# Recognizing a helix on a plant dehydratase

The starting design is an 85-residue minibinder directed at a 4a-hydroxytetrahydrobiopterin dehydratase from vascular plants. Its structures and all the binding effects that follow come from computation and have not been measured.

Target sequence: MITTCLFFFFSCTLHLMDDLSSKKCIPCDSKDIRAMTDEAAHTLKPKVPGWDLVTDGSILKLRRSWKVKSFTKGLEFFQVIAEVAEAEGHHPDLHLVGWNNVKLDIWTHSVSALTENDFILAAKINALDVQHLLRRTN

Starting binder sequence: QLKRYVLTRDGKPPLSFEVDPNDKDAMKRKAKEVLRSLGKDPKDFSFSMGFSKKAKEPVAYADKNTLFFGYPNGKGWYLIARRKQ

Predicted structure:
């Protein structure tokens, strides 16, 4: 009884970290959208584990890759992502190549750069319950 | 003054180190030392540094392509080490 409560308490304590996934994106066409510096982007990177900061065509982007169980599981993954993206009004680039290799790129087109919205979207994608769609690697 | 940084890594124990964030050369030397401790060759990385005039909370992380650290709760250097393409 008490031991079980302590285990749940420790688990809850580990989840008290600052969490971008609880934030709301501001409209992508807003005049308040501001391009982040490389410095600022790197300060936020630890809040989105699994994502990489990559430069593609002179634009710094957030990129993450997964291997899905099947082509149809990849499409299902995109549907779950699409629901989050539509709710936030902010959309990633979706790539499914070689039937089971998924790659997402997130950046803000209106400023040709990263913004806080990109990190918020990455954090919300990280919070999705999608392990059943992914191939496990040991 | 030396500042302690706690380096976060996905799925790995954190690593800590100390360096004077107002000493640009010391920051670069420490970055190379940290890379070596992670089993990486500093010659495979390019280094970018900037000076922050604003007080910010310390941030430090590493992944396979990046080492970043800076912000000593005061003015100081930050450093980005990026694996060469």

The binder lays three strands against a helical stretch of the target. Binder Val59, Tyr61, Phe68, Tyr71, Tyr78 and Ile80 together cover target Glu39, His42, Thr43, Lys45 and Pro46. Binder Lys56 forms a salt bridge with target Glu39, which also accepts a hydrogen bond from Tyr71. Binder Asp10 and Arg82 hydrogen-bond to the backbone of target Gly50 and Leu53, respectively, while binder Asp63 lies near the like-charged target Asp52.

Each step edits the binder and compares the result with the reference, the best design so far.

## Step 1: Positions 66 and 78

Tyrosine in place of Thr66, with histidine in place of Tyr78, is expected to hurt greatly. In the reference, Thr66 grazes target His42 and Tyr78 rests on target Glu39. The variant has no reliable placement, so its contacts cannot show what either new ring does.

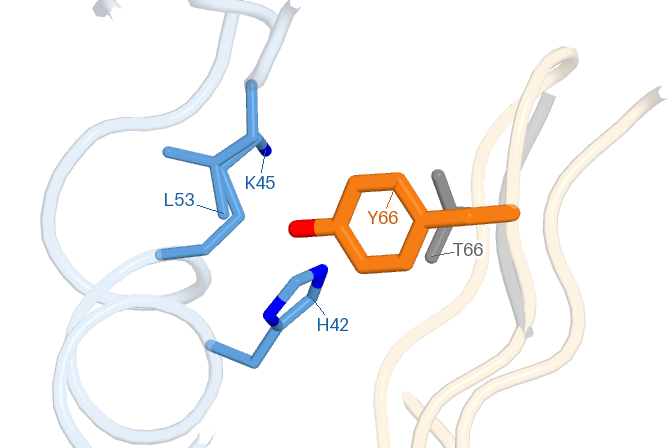
Tyrosine in place of Thr66, overlaid on the reference pose near target His42, Lys45 and Leu53, with the old side chain gray, the new one orange and target residues blue. Dashes in these pictures mark polar contacts in a single prediction; the description keeps to bonds found in a majority of the models.

## Step 2: Positions 54 and 82

With glutamate in place of both Lys54 and Arg82, the modelled interface deteriorates sharply. Position 54 has no lasting contact either way. Arg82 lies against target Leu53 and hydrogen-bonds to its backbone, whereas Glu82 only brushes target His42. The binder shifts, and its Tyr71 leaves target Thr43. Losing arginine's reach and donor groups is a plausible cause.

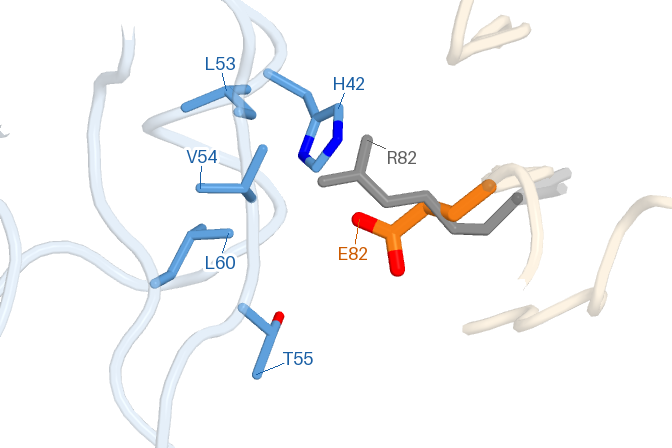
Glutamate in place of Arg82, with target His42, Leu53, Val54, Thr55 and Leu60.

## Step 3: Positions 59 and 80

Glutamine in place of Val59 and serine in place of Ile80 make a far poorer predicted binder. The original branched side chains cover target Thr43 and His42, respectively. Their polar replacements leave the pose uncertain, which suggests that one or both sites need a nonpolar surface.

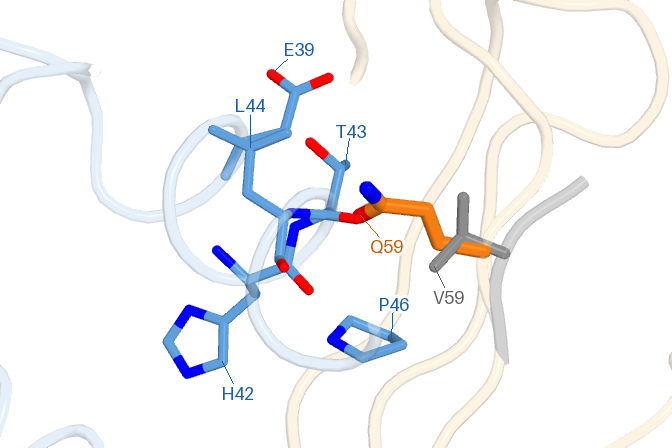
Glutamine in place of Val59, overlaid on the reference pose near target Glu39, His42, Thr43 and Pro46.

## Step 4: Positions 8 and 61

A variant with isoleucine in place of Thr8 and phenylalanine in place of Tyr61 is expected to be a much weaker binder. Thr8 just reaches target Pro46, while Tyr61 spans target His42, Lys45 and Pro46. Both edits remove a hydroxyl, and no dependable pose remains to tell their effects apart.

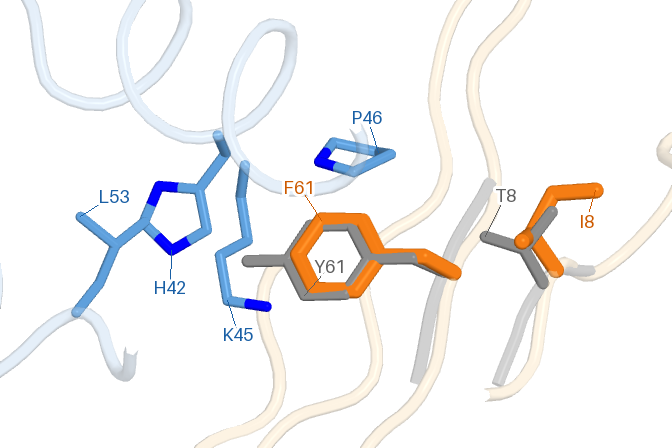
Phenylalanine in place of Tyr61 and isoleucine in place of Thr8, with target His42, Lys45, Pro46 and Leu53.

## Step 5: Positions 61 and 63

Phenylalanine in place of Tyr61, now with glutamate in place of Asp63, is expected to hurt badly. Glutamate keeps the negative charge that the reference holds near target Asp52, and the variant cannot be placed with confidence. Two losses sharing Phe61 hint that the tyrosine hydroxyl matters, although neither isolates it.

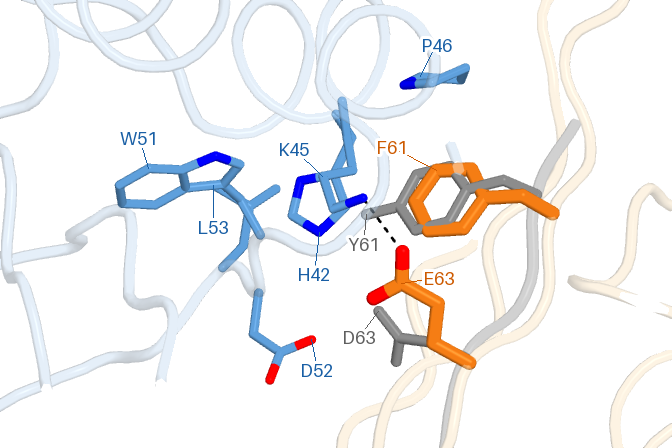
Phenylalanine in place of Tyr61 and glutamate in place of Asp63, with target His42, Lys45, Pro46 and Asp52.

## Step 6: Positions 52 and 80

The modelled interface deteriorates severely with tyrosine in place of Ser52 and serine in place of Ile80. Ser52 skims target Glu39 in the reference, and the variant's position is unresolved. As in step 3, serine may be too small and polar to cover target His42, though the added ring could also interfere.

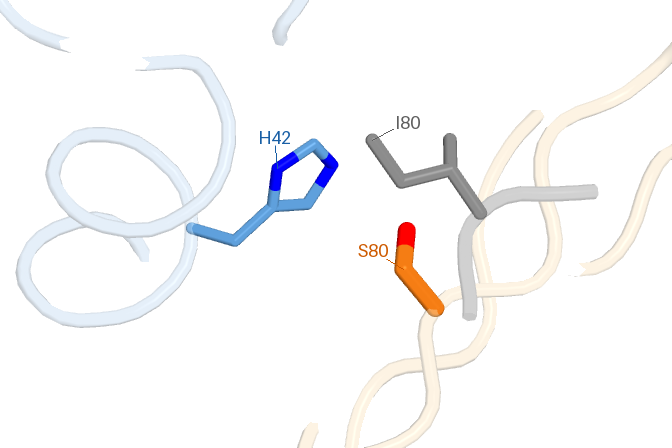
Serine in place of Ile80, beside target His42.

## Step 7: Positions 10 and 78

Glutamine in place of Asp10 and arginine in place of Tyr78 yield a much poorer predicted binder. The edits replace a hydrogen-bond partner of the target Gly50 backbone and a ring lying on target Glu39. Arginine could in principle pair with that glutamate, but no trustworthy pose emerges.

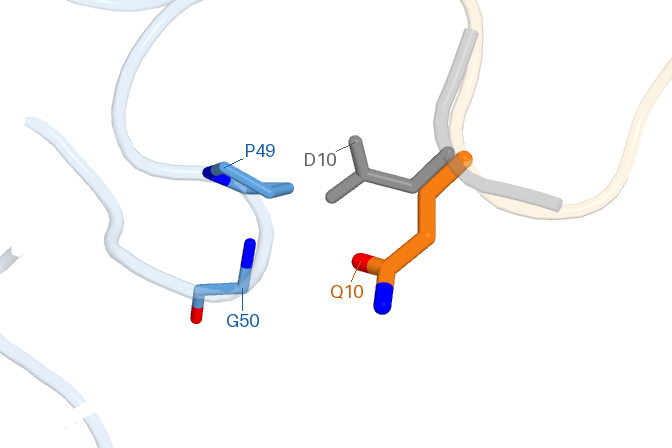
Glutamine in place of Asp10, near target Pro49 and Gly50.

## Step 8: Positions 28 and 77

Isoleucine in place of Lys28, together with phenylalanine in place of Trp77, is expected to help. Neither position, one in a helix and one in a strand, holds a contact with the target before or after. Yet the pose shifts: binder Ser52 gains a hydrogen bond to target Glu39, while binder Tyr71 releases target Glu39 and Thr43. The effect may be indirect, through the binder's own packing. This design becomes the reference.

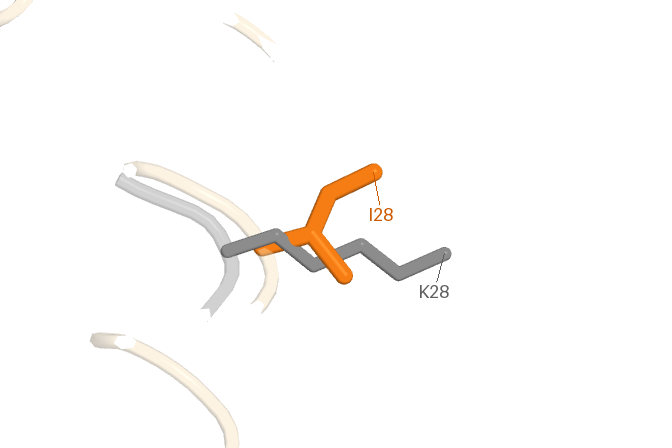
Isoleucine in place of Lys28, with no target residue close enough to show.

## Step 9: Positions 61 and 68

With glutamate in place of Tyr61 and glutamine in place of Phe68, the design is expected to be a far weaker binder. Both rings lie on target His42, with Tyr61 extending to target Lys45 and Pro46 and Phe68 to target Thr43. The pose becomes uncertain, probably because flexible polar chains cannot supply such broad cover.

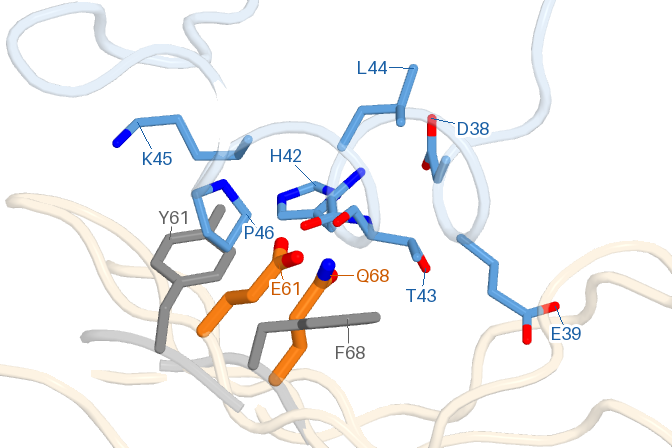
Glutamate in place of Tyr61 and glutamine in place of Phe68, overlaid on the reference pose near target Glu39, His42, Thr43, Lys45 and Pro46.

## Step 10: Positions 63 and 78

Tryptophan in place of Asp63 and arginine in place of Tyr78 are expected to hurt considerably. Tryptophan removes the like charge near target Asp52 but adds much bulk, and no reliable pose results. Arginine again displaces the ring on target Glu39, suggesting that an opposite charge may be a poor substitute for a flat surface there.

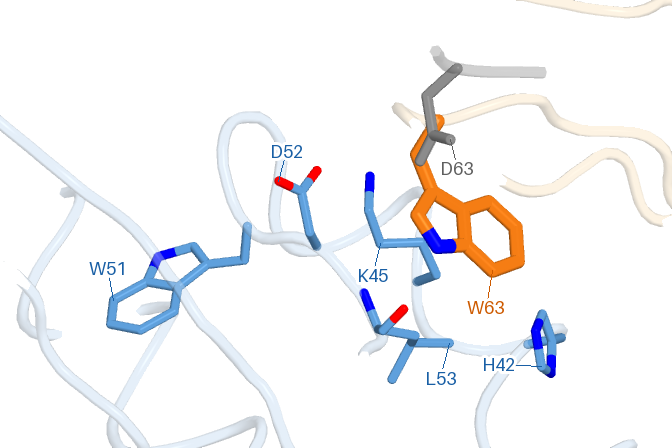
Tryptophan in place of Asp63, overlaid on the reference pose near target His42, Lys45, Asp52 and Leu53.

## Step 11: Positions 6, 54 and 78

The modelled interface improves with glutamate in place of both Val6 and Lys54 and histidine in place of Tyr78. Position 6 stays out of contact, and His78 keeps a ring on target Glu39. Unlike the lysine, Glu54 settles against target Glu39 and Ala40, and its backbone hydrogen-bonds to Glu39 despite their like charges. Binder Asp10 also gains a salt bridge with target Lys45.

All three edits enter the reference. Glu54 and His78 each appeared in an earlier loss, so their value seems to depend on the surrounding sequence.

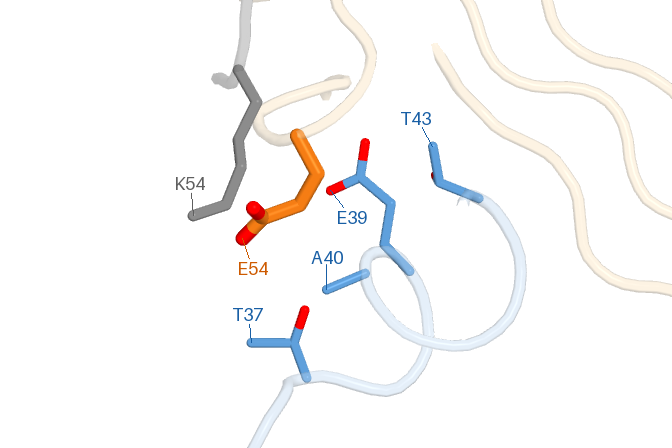
Glutamate in place of Lys54, with target Thr37, Glu39, Ala40 and Thr43.

## Step 12: Positions 10 and 82

Serine in place of Asp10 and glycine in place of Arg82 give a poorer predicted binder. Asp10 pairs with target Lys45, touches target Pro49 and hydrogen-bonds to the target Gly50 backbone, while Arg82 now hydrogen-bonds to target His42. The shorter replacements keep none of these contacts, which likely explains the decline.

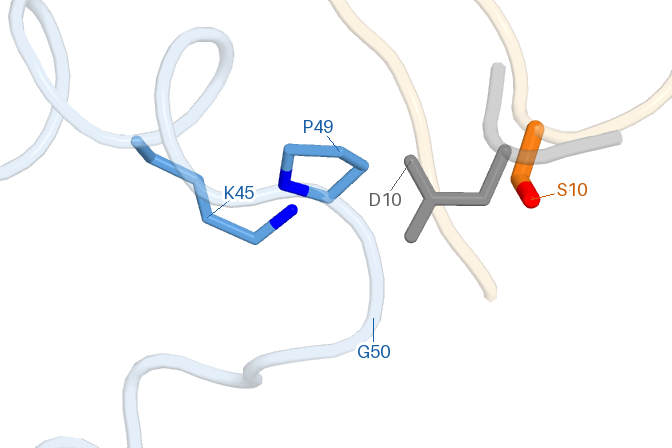
Serine in place of Asp10, with target Lys45, Pro49 and Gly50.

## Step 13: Positions 54 and 78

Asparagine in place of Glu54, with tyrosine in place of His78, is expected to hurt greatly. Tyr78 still lies on target Glu39, but Asn54 disengages, and binder Lys53 loses its own backbone hydrogen bond to Glu39. Target Lys45 trades binder Asp10 for Asp63 as its salt-bridge partner, and binder Tyr71 returns to Glu39. These gains apparently cannot offset the release of the loop.

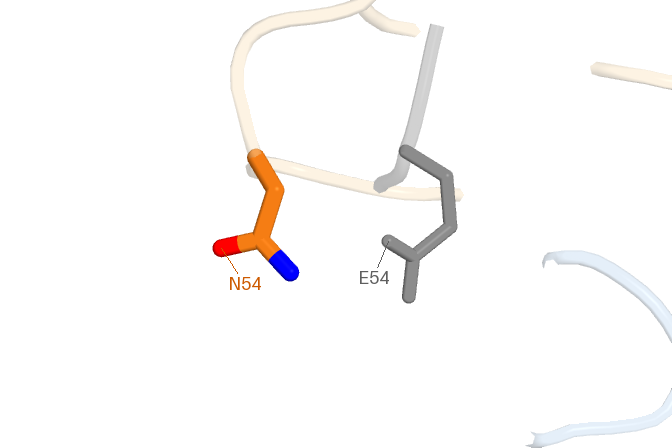
Asparagine in place of Glu54, with the old binder overlaid on the new pose and no target residue close enough to show.

## Step 14: Positions 51 and 68

With tryptophan in place of Phe51 and leucine in place of Phe68, the modelled interface deteriorates markedly. Phe51 only grazes target Glu39, whereas Phe68 covers target His42 and Thr43. The variant lacks a dependable pose. Nonpolar character alone may not suffice at 68, though the larger ring at 51 could be responsible.

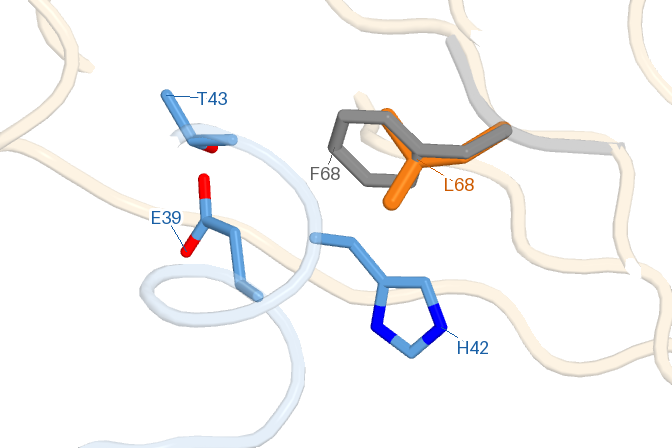
Leucine in place of Phe68, overlaid on the reference pose near target Glu39, His42 and Thr43.

## Step 15: Positions 68 and 82

A far poorer predicted binder results from tyrosine in place of Phe68 and proline in place of Arg82. Tyrosine adds a hydroxyl to the ring that covers target His42 and Thr43. Proline removes a hydrogen-bond partner of His42 and tends to distort strands. Either could explain why the placement becomes uncertain.

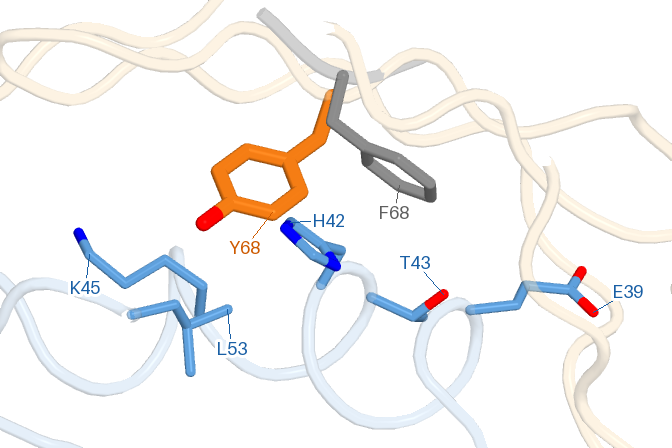
Tyrosine in place of Phe68, overlaid on the reference pose near target Glu39, His42 and Thr43.

## Step 16: Positions 54 and 66

Given arginine in place of Glu54 and leucine in place of Thr66, the design is expected to be a much weaker binder. Glu54 fits against target Glu39 and Ala40, and Thr66 brushes target His42. No convincing pose survives, although arginine complements Glu39 in charge. The loop's fit may matter more than charge pairing, but leucine's share is unknown.

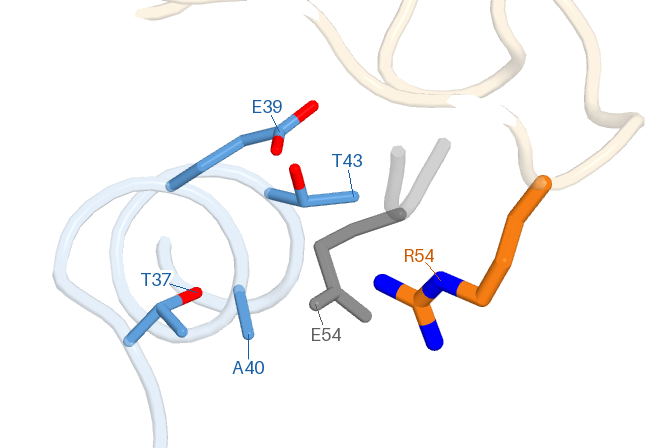
Arginine in place of Glu54, overlaid on the reference pose near target Thr37, Glu39, Ala40 and Thr43.

## Step 17: Positions 45 and 66

Tyrosine in place of both Phe45 and Thr66 produces a better predicted binder. Binder position 45 remains out of contact. Tyr66 reaches further than threonine, lying against target His42 and Leu53, and binder Tyr61 gains a hydrogen bond to His42. The broader cover probably helps, although Tyr66 was also part of the loss in step 1, in another sequence context. The reference adopts both edits.

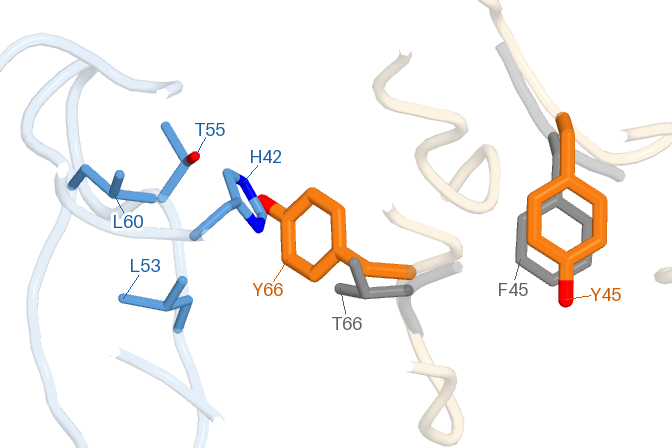
Tyrosine in place of Thr66 and Phe45, with target His42, Leu53, Thr55 and Leu60.

## Step 18: Positions 53 and 66

Arginine in place of Lys53 and phenylalanine in place of Tyr66 are expected to hurt severely. In the reference, the Lys53 backbone hydrogen-bonds to target Glu39, and Tyr66 covers target His42 and Leu53. Both edits are conservative, yet the pose becomes unreliable, and these contacts do not explain why.

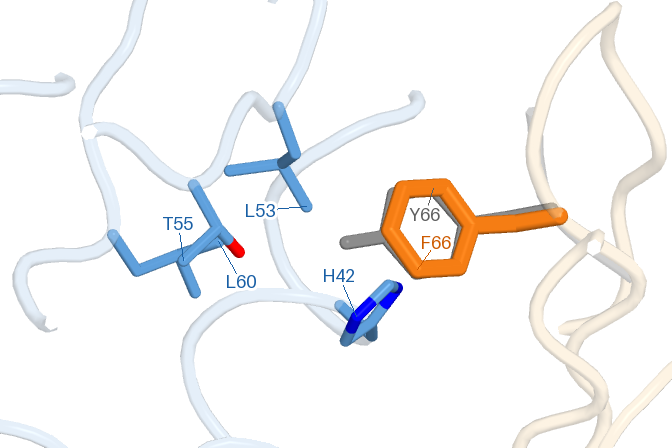
Phenylalanine in place of Tyr66, with target His42, Leu53, Thr55 and Leu60.

## What this target wants from a binder

The best design comes from step 17 and carries the edits of steps 8, 11 and 17. It is a far better predicted binder than the start, with a confidently modelled interface.

Final binder sequence: QLKRYELTRDGKPPLSFEVDPNDKDAMIRKAKEVLRSLGKDPKDYSFSMGFSKEAKEPVAYADKNYLFFGYPNGKGFHLIARRKQ

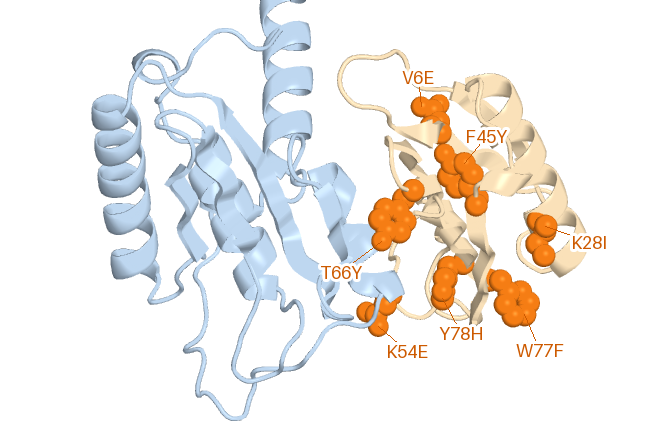
The final complex, with the target pale blue, the binder pale orange and side chains that differ from the start as orange spheres.

The predictions favor aromatic and branched nonpolar cover around target His42 and Thr43. Binder Tyr61, Tyr66, Phe68 and Ile80 surround His42, with Tyr61 also supplying a hydrogen bond and reaching target Lys45 and Pro46. Binder Val59 and Phe68 cover Thr43, while Tyr66 extends to target Leu53 and Ile80 to target Asp38.

At target Glu39, they favor backbone hydrogen bonds from binder Lys53 and Glu54, with the rings of Phe68 and His78 alongside. Binder Asp10 holds the target's Pro49–Gly50 loop. Arginine at binder position 82 also seems worth keeping: it has no steady contact in the final model, but every variant lacking it fares worse.

The predictions disfavor small or flexible polar side chains at binder positions 59, 61, 68 and 80, removal of the hydroxyl at 61 or 66, and arginine at 54 or 78. Like charges near target Glu39 and Asp52 appear tolerable. Because every edit comes with at least one other, these preferences remain inferences from combinations.